# Tuning a nanobody against the strand and helices of PqqD

The surface that this nanobody covered on its target, coenzyme PQQ synthesis protein D (PqqD) from Desulfobacterales, had two adjoining parts. One was the exposed edge of a β-strand, which led through a short loop into a helix. The other was the face of a second helix, where acidic and polar side chains lay beside hydrophobic ones.

Target sequence: MSNSIIKQEINDELMLYQTGREMVHVLNPTARLIYDLYQQGYNTDQITDSMEQTFDIQCTQDLKNDISECIAQLKENQVIL

Starting nanobody: QVQLVESGGGLVQAGGSLRLSCAASGSIDNIKASGWYRQAPGKQRELVAAIYPIDILSYADSVKGRFTLSRDNAKNTVYLQMNSLKPEDTAVYYCNVRVEDDYWGQGTQVTVSS

The predicted pose of the binder on its target:
């Protein structure tokens, strides 16, 4: 069974087409950064640091929780490992 | 506790549009997912559209481009705009909100006639 994902960029958003599951995921710029860094092997702390630098925001526990939940949901949807 | 109130279903001709609403009340901290599922007679309940933290939107491939999920955080309400409706979209549509547990609306019938 194929778990292939077809990627398409439209404006600032990333579309992930999961052909084997007949699902489409739309990631805004924030979620896209999380997805890209996770695929490069970054851990949650490293992703948080990168988001703070990229979007000029302060690290909070709420941000760390949101990033962790984003990763958990991408895993649950089998978009990442 | 979370209570969900659905509205907006009904009977519509093919090619028509409907807008479903799901208002959440009660303690709604730490929402992990919100969205819509549907179940046609004799079929399994299937995910139609969901929104997750940091605004990841997921759609069934069969509805992408026709259905749009949106959220009004001030009203704790999610909306499903359904355009270009087809008879195969006929189903009971259920709102879902996930916190620690899943909460479900009562279901609203959408019937699309040819």
């Amino acid at each position: 069974m194929s778990n292939s994902i077809i990627k398409q960029e439209i404006n600032d958003e990333l579309m992930l087409y999961q052909t084997g599951r007949e699902m489409v995921h739309v990631l805004n710029p924030t979620a896209r950064l999380i997805y890209d860094l996770y695929q490069q092997g970054y851990n949650t702390d490293q992703i948080t640091d990168s988001m703070e630098q990229t979007f000029d925001i302060q690290c909070t526990q709420d941000l760390k929780n949101d990033i962790s939940e984003c990763i958990a949901q991408l895993k649950e949807n089998q978009v990442i490992l | 506790q979370v209570q969900l109130v659905e509205s907006g279903g009904g009977l519509v001709q093919a090619g028509g549009s409907l807008r479903l609403s799901c208002a959440a009340s009660g303690s709604i901290d730490n929402i992990k997912a919100s969205g819509w599922y549907r179940q046609a007679p004799g079929k399994q309940r299937e995910l139609v559209a969901a929104i997750y933290p940091i605004d990841i939107l997921s759609y069934a491939d069969s509805v992408k481009g026709r259905f749009t999920l949106s959220r009004d955080n001030a009203k704790n309400t999610v909306y499903l705009q359904m355009n270009s409706l087809k008879p195969e979209d006929t189903a009971v549509y259920y709102c879902n909100v996930r916190v620690e547990d899943d909460y479900w609306g009562q279901g609203t019938q959408v019937t699309v006639s040819s």

Residues are numbered sequentially along each chain, with no antibody numbering scheme. Nothing was measured in a lab: the structures were computed, and each effect was judged from how a prediction rated the interface.

In the starting model, the binder's Leu57, Tyr59 and Asp61 made backbone hydrogen bonds with the target's Val26, Val24 and Glu22, respectively. Ile54 and Ile56 in the binder's CDR2 rested against the helices, and Arg98 in CDR3 formed a salt bridge with the target's Glu76. Each round edited the best design so far, called the incumbent, and was compared with it.

## The strand edge and the CDR2 turn

Round 1 tried K32R/S58N, which was predicted to be strongly deleterious. In the starting design, Lys32 of CDR1 lay against the target's Glu69, and Ser58 of CDR2 hydrogen-bonded to the target's His25. The variant could not be placed on the target with confidence, so it offered no new contacts to interpret. Both edits kept the general chemistry while adding bulk, but either could have been responsible. The starting design remained the incumbent.

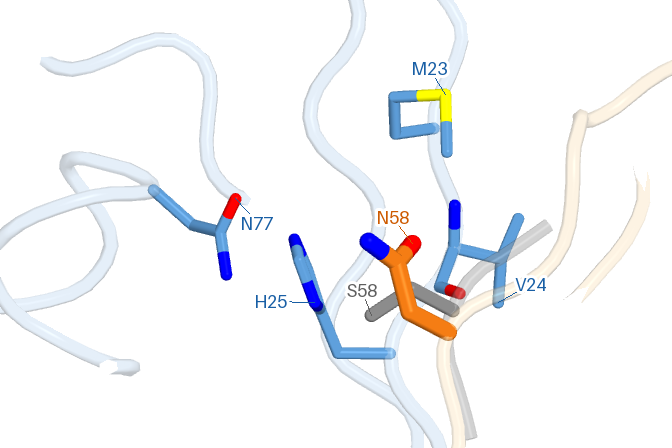
S58N near the target's Val24, His25 and Asn77, with the old side chain in gray, the new one in orange and target residues in blue. Throughout, dashed lines are the polar contacts of just the one model drawn; the discussion ignores those that don't recur across predictions.

Round 2 made D29F/D55G, and the pair was computed to be favorable. Position 29 in CDR1 had no consistent contact with the target as either aspartate or phenylalanine. In CDR2, Asp55 had only grazed the target's Val26 and Asn28, whereas Gly55 made a backbone-to-backbone hydrogen bond with Asn28. Nearby, the binder's Ile54 traded the target's Ala31 and Ile67 for Cys70, and Ile56 also left Ala31.

Glycine can adopt backbone angles that strain other residues, which may have let the turn settle against the target's loop. The edits were not tested separately, however, and both were carried forward.

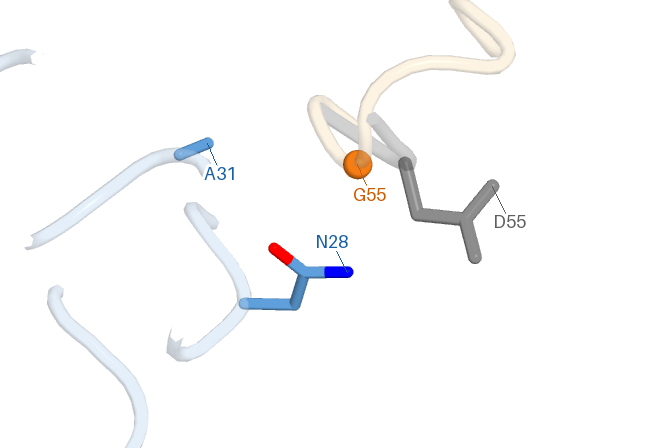
D55G beside the target's Asn28 and Ala31.

In round 3, I54G scored above the incumbent and was kept. Ile54 had leaned on the target's Asp66 and Cys70. With that side chain gone, the backbone of Gly54 hydrogen-bonded to the target's Thr30 and to the backbone of Ala31. The binder's Ile56 shifted too, leaving the target's Leu27 and meeting Gln73. Removing a hydrophobic contact can help when it allows a closer approach, and the isoleucine had plausibly been holding the turn away from polar partners.

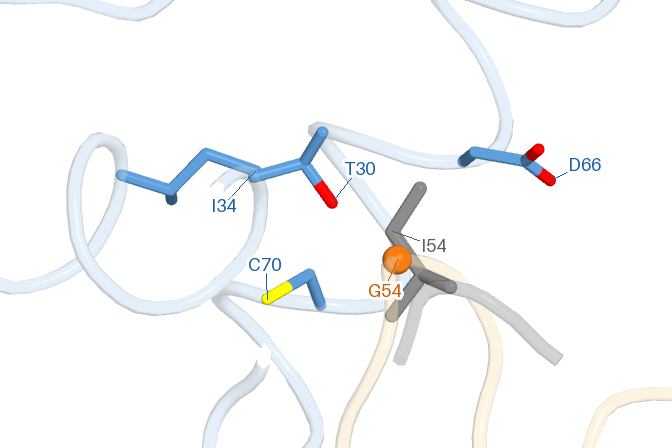
I54G among the target's Thr30, Ile34, Asp66 and Cys70.

S58I/Y59G, in round 4, was computed to be highly unfavorable and was dropped. Ser58 had supplied the hydrogen bond to the target's His25, while Tyr59 had paired with the backbone of Val24 and rested its ring on Val26. No reliable complex emerged for the variant. Isoleucine has no hydroxyl to offer, and glycine both removes the ring and tends to destabilize a β-strand, so each edit had a plausible cost.

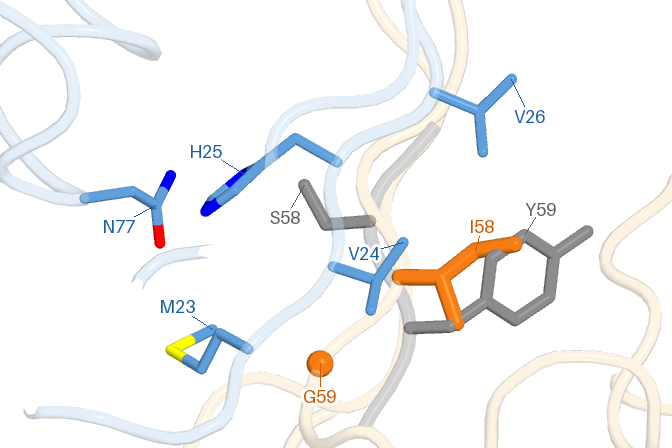
S58I/Y59G along the target's strand from Met23 to Val26, with Asn77 also drawn.

Round 5 tested G55A, which scored far below the incumbent. Ala55 still touched the target's Asn28, but the backbone hydrogen bond that Gly55 had made there was gone, as was the one between the binder's Gly54 and the target's Ala31. A single added methyl group thus affected two neighboring residues, suggesting that the turn depended on a shape or close fit that glycine accommodated best. Gly55 stayed.

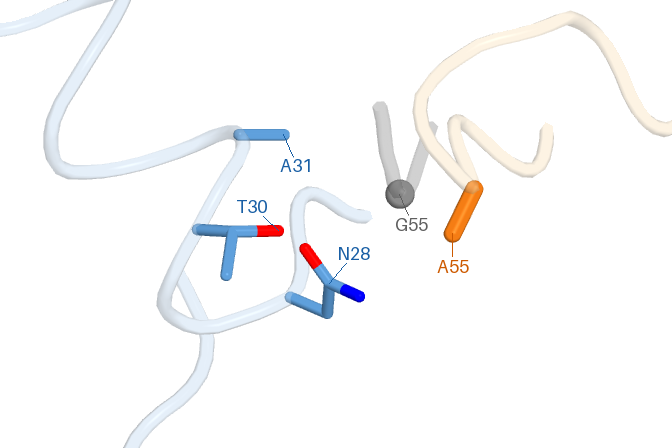
G55A next to the target's Asn28, Thr30 and Ala31.

## The paired strand and its neighbors

The edit in round 6, S58K, was predicted to be severely deleterious. It replaced the serine that bonded to the target's His25 with a long, charged side chain, and the prediction settled on no trustworthy arrangement of the two proteins. This time position 58 had changed alone. Together with the asparagine and isoleucine variants, the result suggested a confined site suited to a small hydrogen-bonding group. The serine was retained.

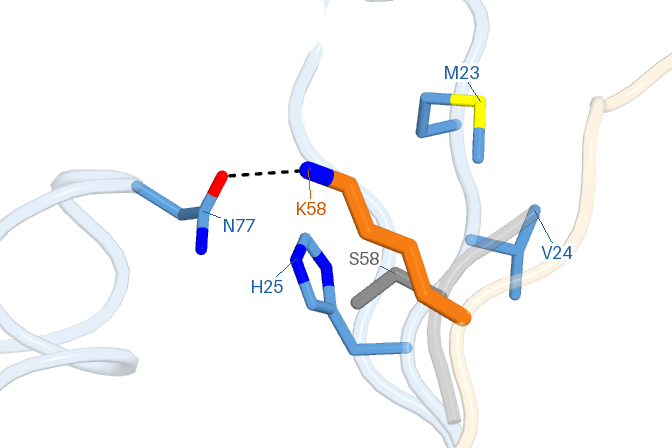
S58K facing the target's Met23, Val24, His25 and Asn77.

Round 7 brought L57I, which was predicted to be neutral. Ile57 made the same backbone hydrogen bond with the target's Val26 that Leu57 had made, and the binder's Ile56 regained contact with the target's Leu27. Because position 57 bonded through its main chain, another strand-friendly hydrophobic residue could apparently do the same job. With no clear gain, the incumbent kept its leucine.

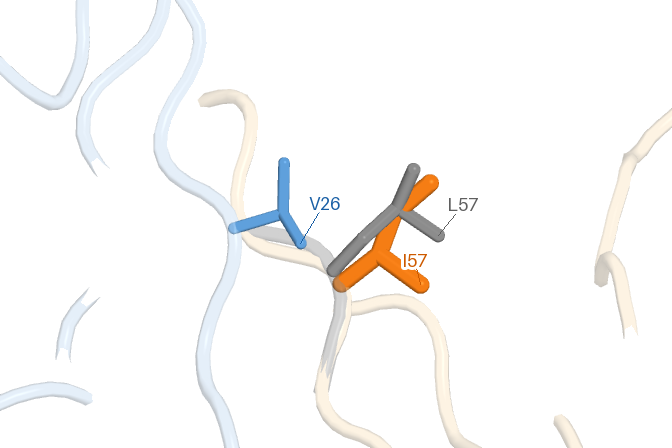
L57I opposite the target's Val26.

Round 8 put L57P at the same site, and it scored far below the incumbent. Where Leu57 had paired with the target's Val26, the proline variant gave no dependable model of the complex. Proline lacks an amide hydrogen and has a constrained backbone, so it probably disrupted the pairing that leucine and isoleucine both supported. A position that contacts the target through its backbone still needs a side chain compatible with that geometry. The edit was discarded.

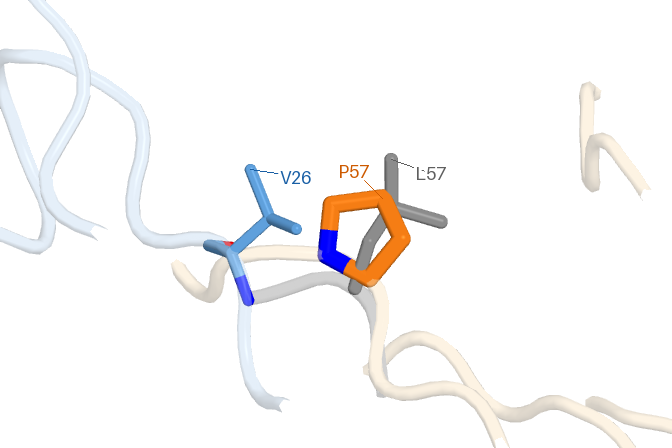
L57P near the target's Val26, with the variant superimposed on the earlier design's pose.

In round 9, I56V/R98M was computed to be very unfavorable. The incumbent's Ile56 had nestled against the target's Cys70, Gln73 and Leu74, and Arg98 had formed the salt bridge with Glu76. Valine shortens the first side chain, while methionine removes the charge from the second. The variant's position on the target was too uncertain to show which loss mattered more, and neither edit was kept.

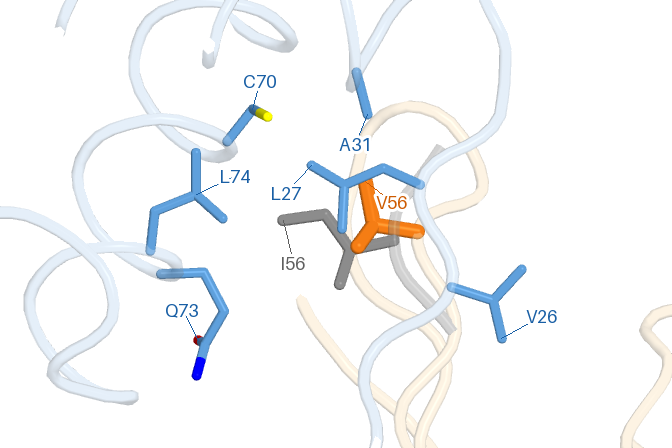
I56V near the target's Leu27, Cys70, Gln73 and Leu74, with the variant overlaid on the earlier design's pose.

## The acidic helix face

G54S/Y59R, the pair in round 10, scored about level with the incumbent. Ser54 gave up glycine's backbone bonds to the target's Thr30 and Ala31, instead touching Cys70 and hydrogen-bonding to Gln73. Arg59 preserved the backbone pairing with the target's Val24 but lost the tyrosine's contact with Val26. Elsewhere, the binder's Lys32 and Tyr52 gained hydrogen bonds to the target's Gln73 and Asn77, respectively, while Ile56 slipped off Gln73. Gains and losses may have balanced, and the incumbent was unchanged.

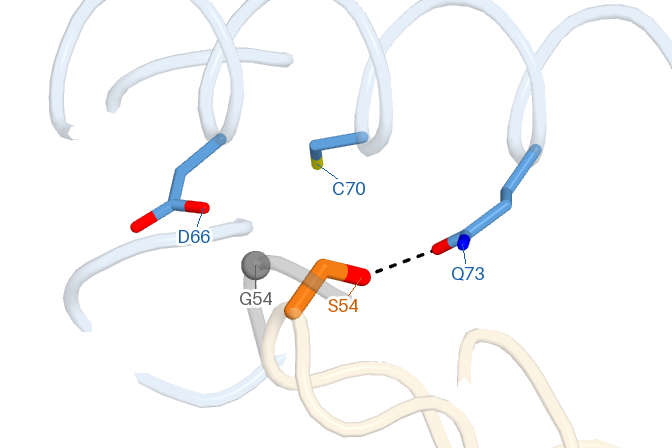
G54S beside the target's Asp66, Cys70 and Gln73.

Round 11 introduced A33K/P53K, which was predicted to be beneficial. Ala33 in CDR1 had made no lasting contact, and Pro53 in CDR2 had only brushed the target's Glu69 and Cys70. Both lysines formed salt bridges, Lys33 with the target's Glu76 and Lys53 with Asp66. The backbones of the binder's Lys32 and Gly54 also bonded to the target's Gln73, although Gly54 lost its bond to Ala31 and Ile56 lost contact with Cys70.

Two little-used positions now complemented acidic residues at either end of the helix face, a likely reason for the gain. Their separate contributions were unknown, and the pair became part of the new incumbent.

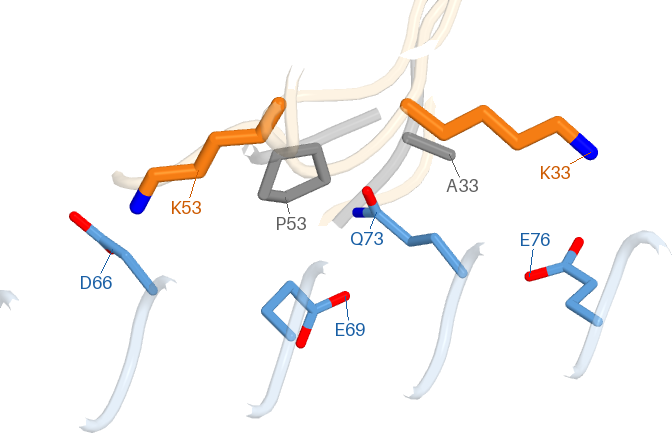
A33K/P53K across from the target's Asp66, Glu69, Gln73 and Glu76.

Round 12, K53R/G55H, scored below the incumbent and was set aside. Arg53 maintained the salt bridge with the target's Asp66, and His55 kept the backbone bond with Asn28 while adding contact with Thr30. However, the backbone of the binder's Gly54 switched from the target's Gln73 to Asn28, and Ile56 lost Gln73 as well. The larger side chains may have drawn the turn away from that helix. Unlike alanine, histidine preserved the Asn28 bond, so that bond alone did not account for the outcomes at position 55.

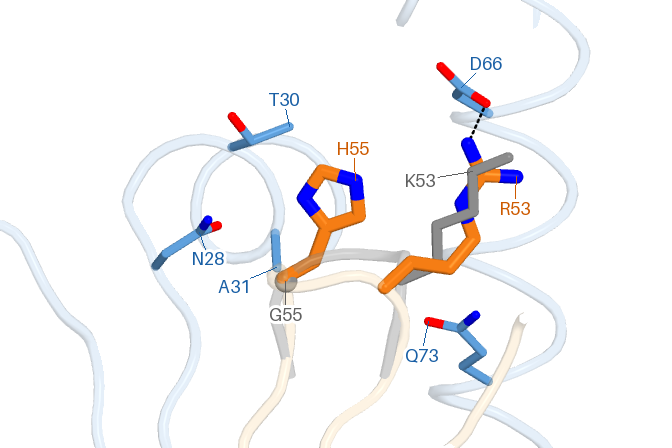
K53R/G55H near the target's Asn28, Thr30, Asp66 and Gln73.

The Y52S/R98N edits of round 13 were computed to be unfavorable. Tyr52 in CDR2 had lain against the target's Gln73 and Asn77 and hydrogen-bonded to the latter, whereas the shorter Ser52 reached only Gln73. Asn98 had no regular partner in place of the arginine's salt bridge with Glu76. The binder's Lys32 and Gly54 also lost their backbone bonds to Gln73. Shortening both side chains seemed to loosen the hold on this end of the helix, so Tyr52 and Arg98 remained.

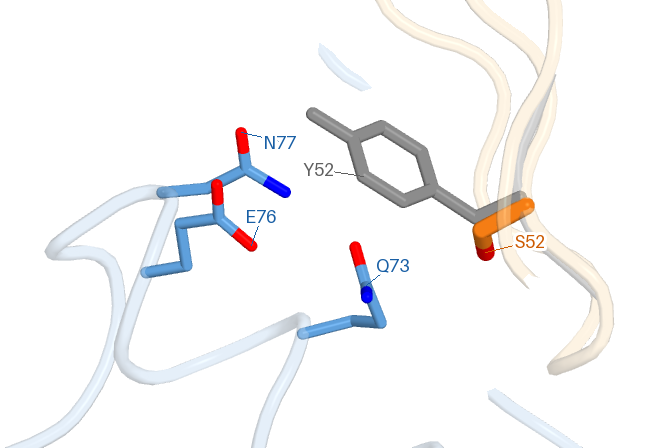
Y52S near the target's Gln73, Glu76 and Asn77.

## The space between the helices

In round 14, G54F/I56L was predicted to be deleterious. Phe54 exchanged glycine's backbone bond to Gln73 for broad contact with the target's Thr30, Ile34, Met51, Asp66 and Cys70. Leu56 retained the isoleucine's contacts with the target's Gln73 and Leu74 and added Leu27, while the binder's Ser58 no longer fitted snugly against His25. The extra packing did not explain the decline, though bulk in the turn may have disturbed the neighboring strand. The incumbent stood.

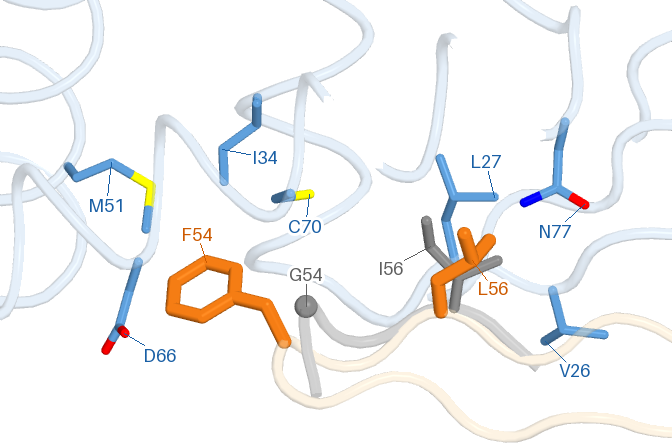
G54F/I56L among the target's Leu27, Ile34, Met51, Asp66 and Cys70.

Round 15 tested G54D alone, and it was computed to be strongly unfavorable. Asp54 touched the target's Cys70 but placed a negative charge close to Asp66 and Glu69. The backbone bonds from the binder's positions 54 and 32 to the target's Gln73 both disappeared. Repulsion from the acidic helix was the likeliest explanation, and the glycine was kept.

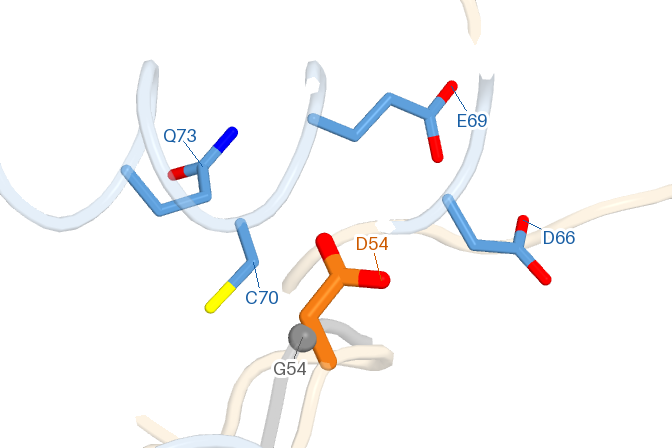
G54D beside the target's Asp66, Glu69, Cys70 and Gln73.

In round 16, K33Y/G54T scored far below the incumbent and was not adopted. Tyr33 found no stable contact to replace the lysine's salt bridge with the target's Glu76. Thr54 rested on the target's Glu69 and Cys70 and still offered a hydrogen bond to Gln73. Even so, the binder's Lys32 and Ile56 lost their contacts with Gln73, and Ser58 lost its packing against His25. The missing charge, the branched side chain in the turn, or both could have caused the drop.

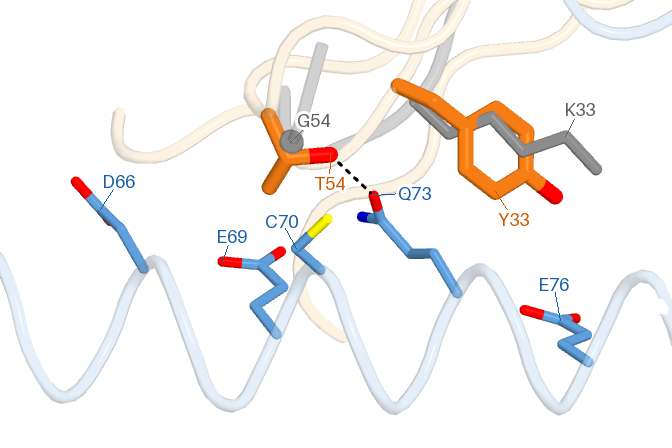
K33Y/G54T along the target's Asp66, Glu69, Cys70, Gln73 and Glu76.

## What PqqD wants from a binder

The best design overall was the incumbent from round 11, carrying D29F/A33K/P53K/I54G/D55G. It scored far above the starting nanobody, and its interface was predicted with confidence.

Final nanobody: QVQLVESGGGLVQAGGSLRLSCAASGSIFNIKKSGWYRQAPGKQRELVAAIYKGGILSYADSVKGRFTLSRDNAKNTVYLQMNSLKPEDTAVYYCNVRVEDDYWGQGTQVTVSS

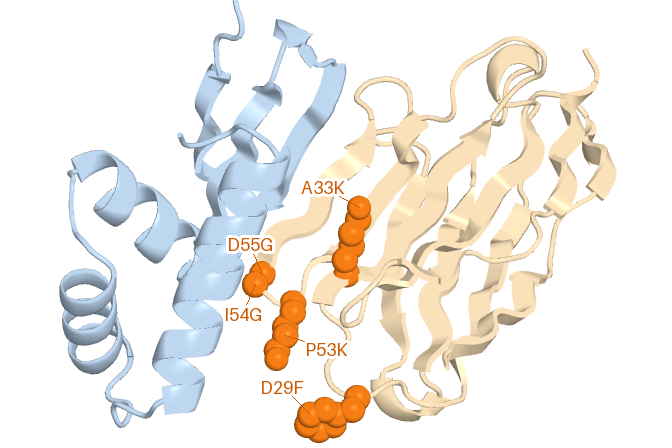
The whole final complex, with the target in pale blue, the binder in pale orange and side chains that differ from the start as orange spheres.

Along the target's strand, the predictions favored unbroken backbone pairing from binder positions 57, 59 and 61. Leucine and isoleucine both suited position 57, and arginine at 59 was tolerated in one paired edit. Position 58 was best left as a small serine bonding to the target's His25.

In the CDR2 turn, they favored glycine at 54 and 55, with the backbone reaching the target's Gln73 and Asn28. Serine at 54 was tolerated in that same paired edit. The binder's Ile56 supplied hydrophobic contact with the target's Leu74, and Tyr52 spanned Gln73 and Asn77, though neither was varied alone. On the acidic helix, the predictions favored positive charge, with the binder's Lys53 facing Asp66 and both Lys33 and Arg98 facing Glu76.

The changes they disfavored most clearly were proline at 57, lysine at 58, alanine at 55 and an acidic side chain at 54. Paired edits also argued against bulk in the turn and against removing the positive charges opposite the target's Glu76.